Side-chain requirements of a minibinder for the molybdopterin synthase catalytic subunit

The site considered here, on the catalytic subunit of molybdopterin synthase from Bilateria, poses a problem of mixed chemistry. Aromatic and aliphatic side chains lie among glutamates and lysines, so a partner must cover nonpolar surface while accommodating charges that are costly to strip of water. The binder has 81 residues, with two helices joined by a loop. All structures and binding outcomes below are computer predictions, not measurements.

Target sequence: MDLVALSRAKLSADAVCDSVGCPSCGATAVFVGTTRDNFEGKKVLQLEYEAYVPMAELELKKICTSIRERWPAVKHISIHHRLGVVPVTEASVIIGISSPHRTESLDAVKFCIDSLKATVPIWKKELYENEEPCWKENKECVWSEGIKE

Starting binder sequence: GSSSSSSSSSSSSSIRKQAQKLQEEFKESFVSEADEFLREEGVDPDDPSEWTDEHAEIVSRMWKKHTKAYKKKKKELLASQ

Predicted complex (target, then binder):
């Protein structure tokens, strides 16, 4: 079973582990990519992800096919990427892969995340700690909220 | 102190904003090209079940082309600091 999903909802590692569970599998490997609070010495508040969803889904399915060609013993593959705002510490991506023995699932998970970052049309925007108060220097900013009237 | 204080300005915030603008331009140009191609083929860009393997391959090549251009511009922007 191959499950690929792009979701604006918070991701669950437990749900991913459950989705790849299998009686004939002695191993499930999981990767969780999370938002860190710094990048290149700057404090990161959150990440925001967007995707060209139709192609992103097709590319994720191609990754699953590539995994099965390379590791035929892999049983289930689950790839979940979050879209929208991902706060610090929350997961942007969770991958779960099950196999009879640990080597295949571990190798396949590493290949999966590397391939995802190389080929899947997902954009990442970092929001760094704000340095400019809107009300002091930006005349257009302060009055846009009154438009409803 | 008042003669050399570029750190008292928004210059690092400005570089991050320019990088975000480059990424937005990349997204807009790729999506526009891909959507236009698919609609000319009579395919709904939002319904991947309508895409043939050839459509997907062409869109994948567009993605790679736009990604390469974006990475080059971003590298040049960061090197200009």
């Amino acid at each position: 079973m191959d499950l690929v999903a792009l979701s604006r909802a918070k991701l669950s590692a437990d749900a991913v582990c459950d989705s790849v569970g299998c009686p004939s599998c002695g191993a499930t490997a999981v990767f969780v990519g999370t938002t860190r609070d710094n990048f290149e010495g700057k404090k990161v508040l959150q990440l925001e992800y967007e995707a060209y969803v139709p192609m992103a889904e097709l590319e994720l399915k191609k990754i699953c096919t590539s995994i099965r060609e390379r590791w035929p013993a892999v049983k289930h593959i689950s790839i979940h990427h979050r879209l929208g705002v991902v706060p610090v510490t929350e997961a942007s991506v969770i991958i779960g892969i099950s196999s009879p023995h640990r080597t295949e699932s571990l190798d396949a998970v590493k290949f999966c995340i590397d391939s995802l970052k190389a080929t899947v049309p997902i954009w990442k925007k970092e929001l760094y700690e704000n340095e400019e108060p809107c009300w002091k220097e930006n005349k257009e900013c302060v009055w846009s909220e009154g438009i409803k009237e | 102190g008042s003669s050399s204080s570029s750190s008292s300005s928004s210059s690092s915030s400005s570089i991050r904003k320019q990088a975000q603008k480059l990424q937005e331009e990349f997204k807009e140009s790729f999506v526009s090209e891909a959507d236009e191609f698919l609609r000319e083929e009579g395919v709904d860009p939002d319904d991947p079940s309508e895409w043939t393997d050839e459509h997907a391959e062409i869109v994948s090549r567009m993605w790679k082309k736009h990604t390469k251009a974006y990475k080059k511009k971003k590298k040049e922007l960061l090197a200009s600091q």

In the starting model, the binder's first helix runs past the target's strand residues Trp123 to Tyr128 and its loop residue Tyr52. The connecting loop and second helix meet a target helix bearing Pro54, Met55 and Leu58. All mutations are in the binder.

The first trial is Ser12Tyr/Arg16Leu/Trp63Met. Ser12 grazes the target's Lys42, Arg16 lies against its Tyr128 and forms a salt bridge with its Glu131, and Trp63 rests on its Met55, Val120, Pro121 and Trp123. Predicted affinity is lower than at the start, and no reliable pose emerges. Methionine may cover that nonpolar patch less well than a broad indole ring, although the other mutations could contribute.

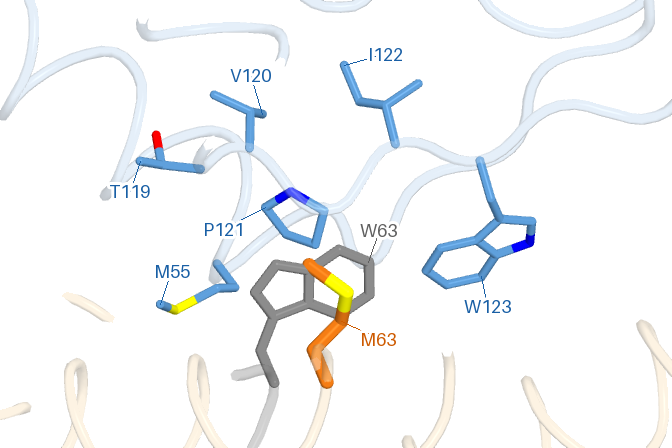
Trp63Met beside target Met55, Val120, Pro121 and Trp123, with the old side chain gray, the new one orange and target residues blue. Here and below, any dashes link polar atoms that lie close in one sampled model; some don't hold up in repeat predictions, and the text doesn't count them.

Trial 2, Phe26Gly/Pro45Ile/Trp63Thr, replaces Trp63 again, along with Phe26, which lies on target Trp123, and Pro45, which skims target Tyr52 and Pro54. The variant ranks worse and cannot be placed with confidence. Removing both rings probably leaves the target's Trp123 poorly covered, and glycine also tends to destabilize helices.

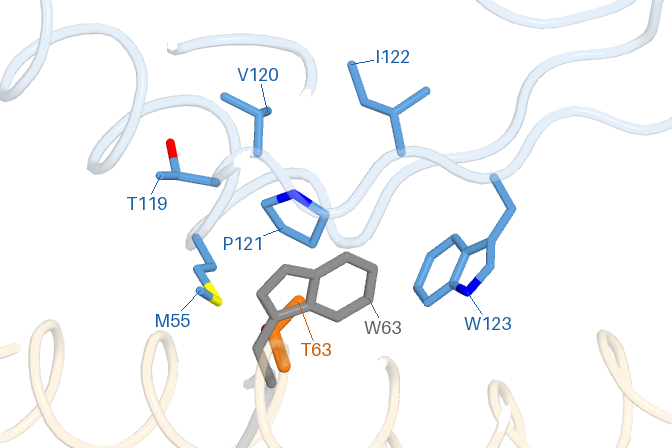
Trp63Thr, overlaid on the earlier pose, with target Met55, Pro121 and Trp123.

Ser12Ala/Phe26Leu/Phe30Gln, in trial 3, alters the peripheral Ser12 and both phenylalanines facing target Trp123, of which Phe30 also meets target Tyr52. The combination is predicted to be deleterious. Its binding mode is uncertain, but a polar amide seems an unsuitable replacement for a ring lying between aromatic residues.

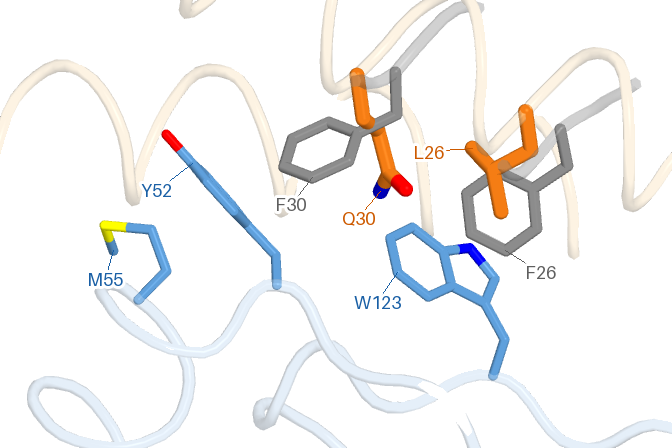
Phe30Gln and Phe26Leu with target Tyr52, Met55 and Trp123.

Trial 4 makes Lys27Glu/Leu38Ala/Ser60Ala. Lys27 pairs with target Glu50 and leans on target Trp123, while Leu38 only brushes target Tyr52, and Ser60 target Met55 and Glu59. Predicted affinity is lower, without a dependable pose. The charge reversal is the natural suspect, since it would turn a salt bridge into repulsion.

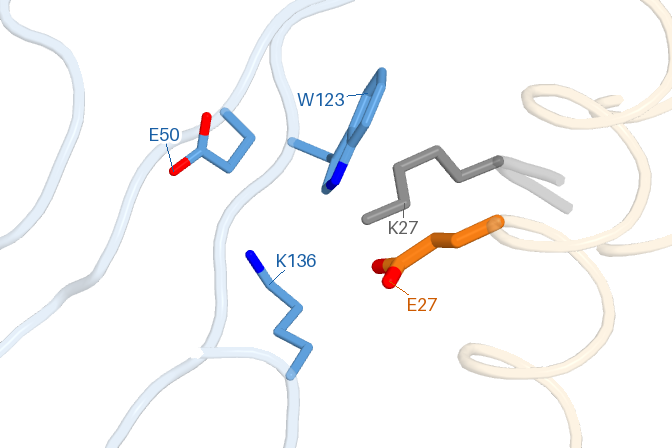
Lys27Glu with target Glu50 and Trp123.

In trial 5, Phe26Leu/Val31Glu/Asp46Asn, the original residues contact the target's Trp123, Tyr52 and, marginally, Pro54, respectively. This variant ranks worse, and its placement is unresolved. A carboxylate may be costly to bury against the tyrosine, though Phe26Leu, shared with trial 3, could also be responsible.

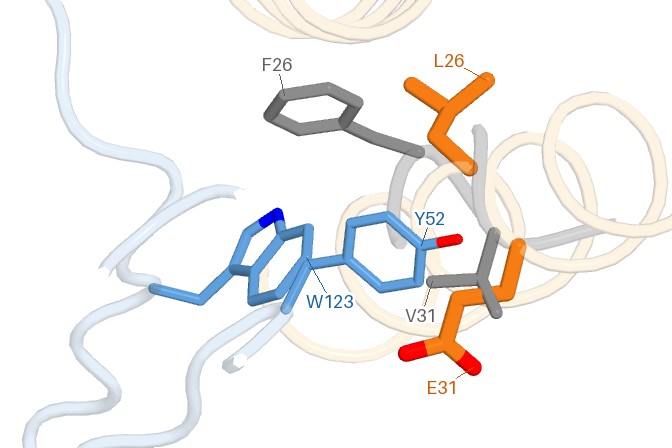
Val31Glu and Phe26Leu, overlaid on the earlier pose, with target Tyr52 and Trp123.

Trial 6 is Arg16Lys/Ala34Ile. Arg16 pairs with target Glu131 but sits near the like charge of target Lys42, and Ala34 lies against target Tyr52. The pair is predicted to be deleterious and gives no trustworthy pose. Lysine preserves the charge, so crowding of the tyrosine by the branched isoleucine is a plausible, unproven cause.

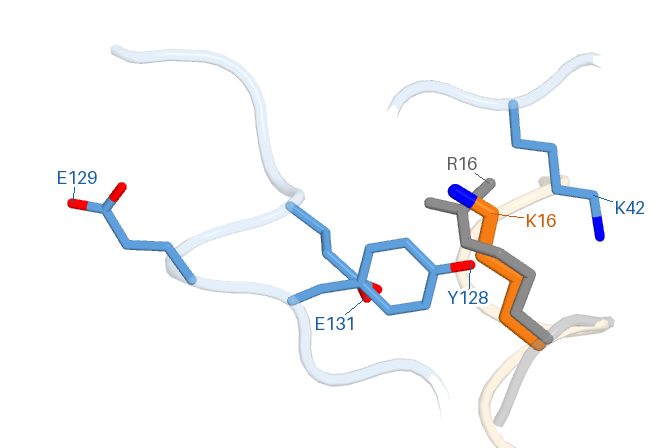
Arg16Lys with target Lys42, Tyr128 and Glu131.

Trial 7, Lys17Arg/Ser60Ala, changes a first-helix lysine with no persistent target contact and the serine at the fringe of target Met55 and Glu59. Predicted affinity is higher, making this the best design so far. The pose shifts, Arg17 just reaches target Glu137, and Ala60 keeps the serine's light contacts. These contacts hardly explain the gain, though alanine may stabilize the second helix.

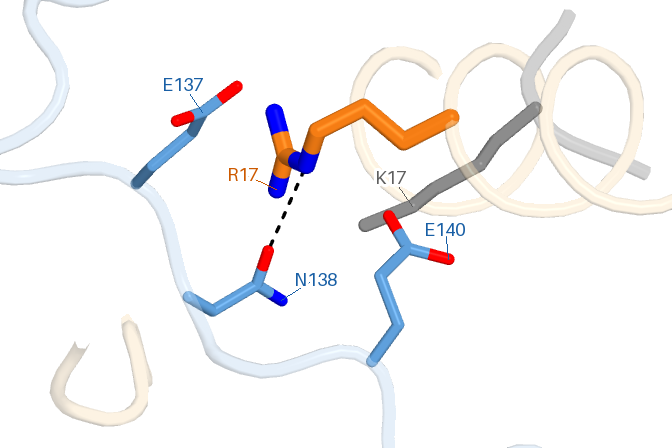
Lys17Arg with target Glu137, Asn138 and Glu140.

Trial 8 adds Glu25Lys/Glu28Lys/Phe30Trp to that design. Neither glutamate steadily touches the target, whereas Phe30 sits against its Tyr52 and Trp123. The variant ranks far worse, with no credible pose. Tryptophan may be too bulky here, or the added positive charge may be unwelcome near the target's lysines.

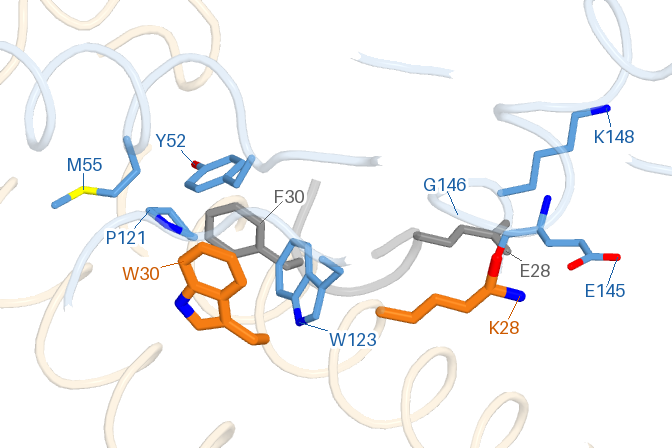
Phe30Trp and Glu28Lys with target Tyr52, Trp123 and Glu145.

Val31Thr/Asp35Trp, in trial 9, changes two neighbors of target Tyr52: Val31 lies against it and Asp35 hydrogen-bonds to it. Predicted affinity is much lower, and the binder cannot be reliably positioned. Threonine makes a nonpolar contact more polar, and tryptophan may obstruct the approach to the tyrosine.

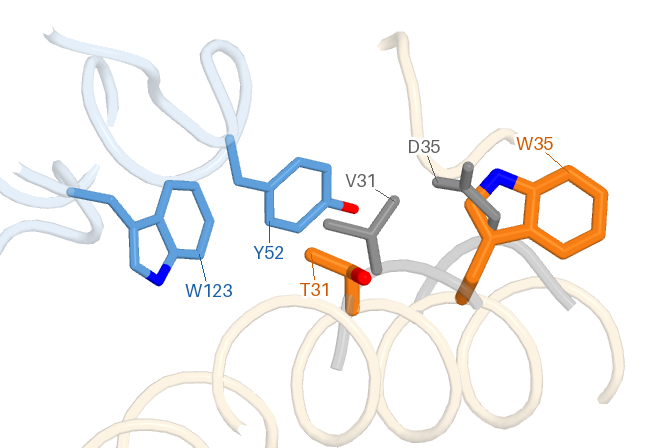
Val31Thr and Asp35Trp with target Tyr52 and Trp123.

Trial 10 is Ser13Arg/Gln23Val/Val31Leu. Ser13 has no regular partner, Gln23 lies on target Trp123, and Val31 on target Tyr52. The set is predicted to be beneficial and is carried forward. In a shifted pose, Arg13 lies against target Glu131, Val23 stays on Trp123, and Leu31 spans both target rings. The backbone of binder Pro45 now hydrogen-bonds to target Tyr52, which loses its contacts with binder Ala34 and Asp35, and binder Trp63 reaches target Thr119. Fuller nonpolar coverage of the rings may be the reason, consistent with the poorer ranking of the Glu31 and Thr31 variants.

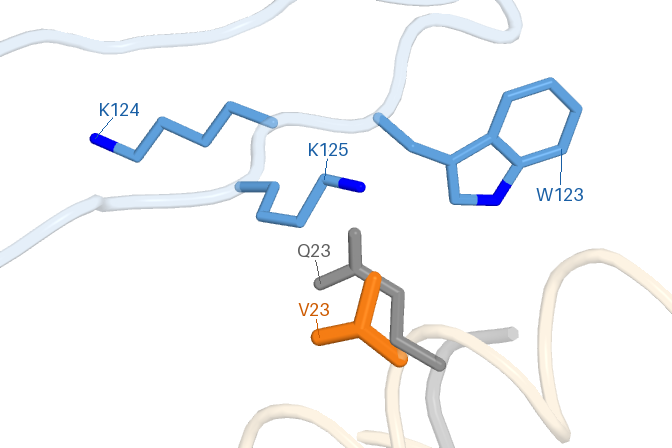
Gln23Val with target Trp123, Lys124 and Lys125.

In trial 11, Ser5Gly/Gln20Arg, Ser5 makes no lasting contact and Gln20 rests against target Lys125. The change is predicted to be about neutral and is not kept. Arg20 forms a salt bridge with target Glu131, while binder Glu24 pairs with target Lys125 but approaches target Glu50. Exposed ion pairs may barely repay their desolvation.

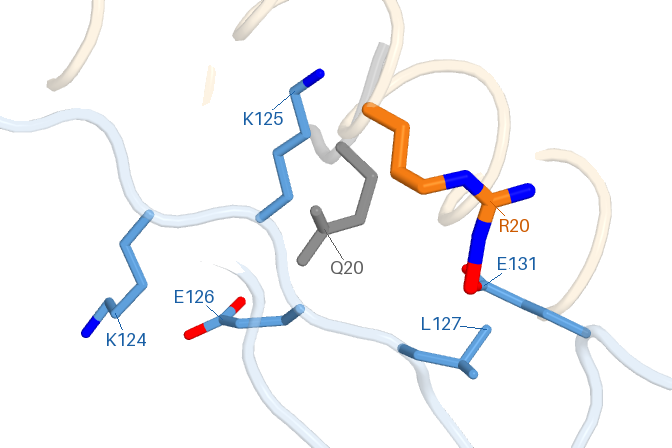
Gln20Arg with target Lys125, Glu126 and Glu131.

Trial 12, Val59Leu/Lys74Arg, concerns the second helix, where Val59 contacts target Met55 and Lys74 has no steady partner. The variant ranks better and becomes the best design so far. The pose moves again, with Leu59 on Met55 and Arg74 grazing target Phe39 and Glu40. Binder Glu24 gains the contacts seen in the neutral trial 11, so they are an unlikely explanation. Leucine may fit the methionine more closely, and it suits a helix better than valine.

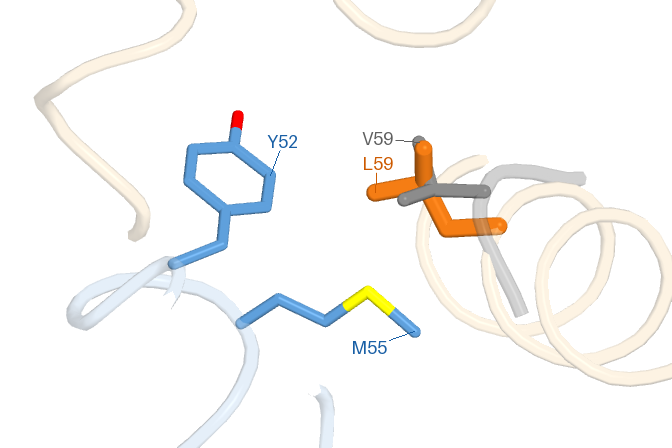
Val59Leu with target Tyr52 and Met55.

Trial 13 introduces Phe26Val/Trp51Met/Ala56Arg. Phe26 lies on target Trp123, the loop's Trp51 covers target Tyr52, Pro54, Met55 and Leu58, and Ala56 skims target Glu59. The set is predicted to be strongly deleterious, and no convincing pose remains. Losing aromatic surface at both patches is the likely cause, though arginine could also clash.

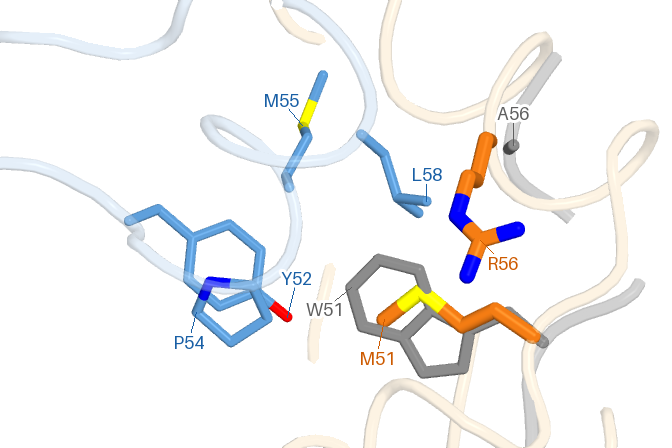
Trp51Met and Ala56Arg, overlaid on the earlier pose, with target Tyr52, Pro54, Met55 and Leu58.

Trial 14 is Arg16Gly/Asp46Glu/Ala56Ser. Arg16 still engages target Tyr128 and Glu131, while Asp46 lightly touches target Pro54, and Ala56 target Glu59. Predicted affinity is higher, and all three mutations are retained. Gly16 gives up the salt bridge and only grazes Tyr128, Glu46 brushes target Tyr52 and Pro54, and Ser56 hydrogen-bonds to target Lys62. Binder Val23 now packs against target Lys125, whose charge also comes near binder Lys27. The new hydrogen bond and packing may account for the gain. Arg16 appears dispensable here, which points to the accompanying mutations in trials 1 and 6.

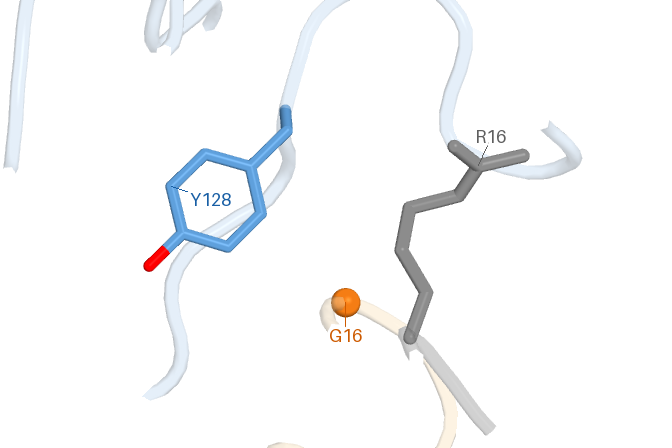
Arg16Gly beside target Tyr128, with the earlier binder overlaid on the new pose.

In trial 15, Arg13Glu/Phe26Met/Phe30Leu, Arg13 by now only skims target Pro133, both phenylalanines meet target Trp123, and Phe30 also meets target Met55. The variant ranks worse. Glu13 has no stable contact, and although Met26 and Leu30 both reach Trp123, Leu30 misses Met55. Aliphatic chains seem to fill this space less well than rings, but the charge reversal may also matter.

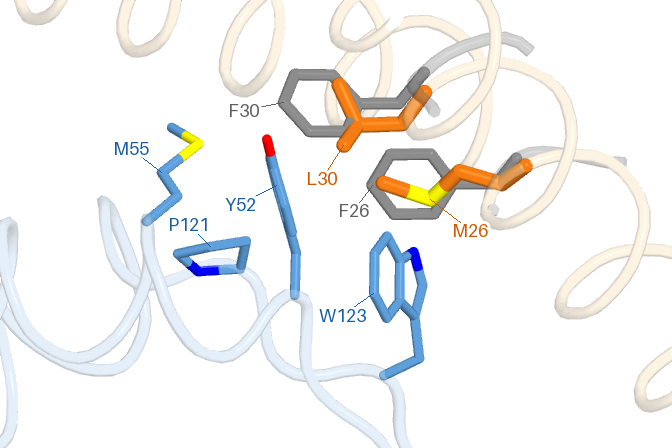
Phe30Leu and Phe26Met with target Tyr52, Met55 and Trp123.

Trial 16, Ser9Met/Trp51Tyr, replaces a serine lacking steady contacts and the tryptophan spread across target Tyr52, Pro54, Met55 and Leu58. Predicted affinity is far lower. Met9 merely grazes target Glu132. Tyr51 keeps Pro54 and Leu58 and hydrogen-bonds to Tyr52, but no longer packs on Met55. Binder Phe30 gains contact with target Tyr52, while the backbone hydrogen bond from binder Pro45 disappears. The smaller ring probably cannot span the whole patch.

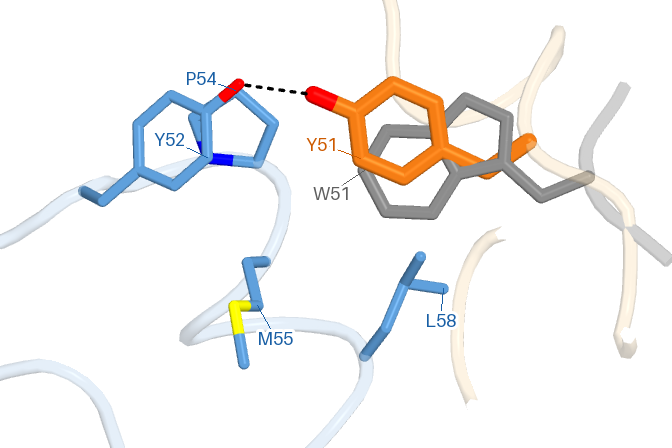
Trp51Tyr with target Tyr52, Pro54, Met55 and Leu58.

The best design overall is that of trial 14, which also carries the mutations of trials 7, 10 and 12. It ranks far better than the start, and its interface is confidently modelled. In the final model, binder Arg74 forms a salt bridge with target Glu126.

Final binder sequence: GSSSSSSSSSSSRSIGRQAQKLVEEFKESFLSEADEFLREEGVDPEDPSEWTDEHSEILARMWKKHTKAYKKKRKELLASQ

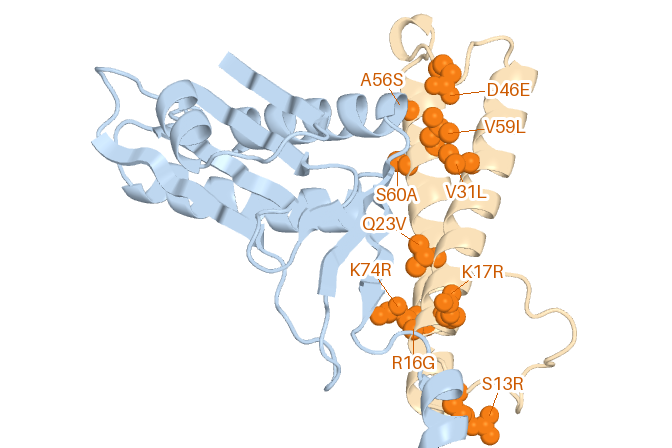
The final complex, with the target pale blue, the binder pale orange and side chains that differ from the start as orange spheres.

The predictions favor broad nonpolar coverage of the target's Trp123, Tyr52 and Met55. On the binder, this means phenylalanines at 26 and 30 and tryptophans at 51 and 63, supported by Val23 and leucines at 31 and 59. The favored polar contacts are binder Lys27 with target Glu50, the Pro45 backbone with target Tyr52, and a small hydroxyl side chain at 56 with target Lys62, whereas salt bridges to target Glu131 appear optional. Because mutations always came in groups, each assignment is an inference. The predictions disfavor shrinking the four aromatic residues, enlarging Phe30, placing a polar group at 31, reversing the charge at 27, and adding bulk at 34 or 35.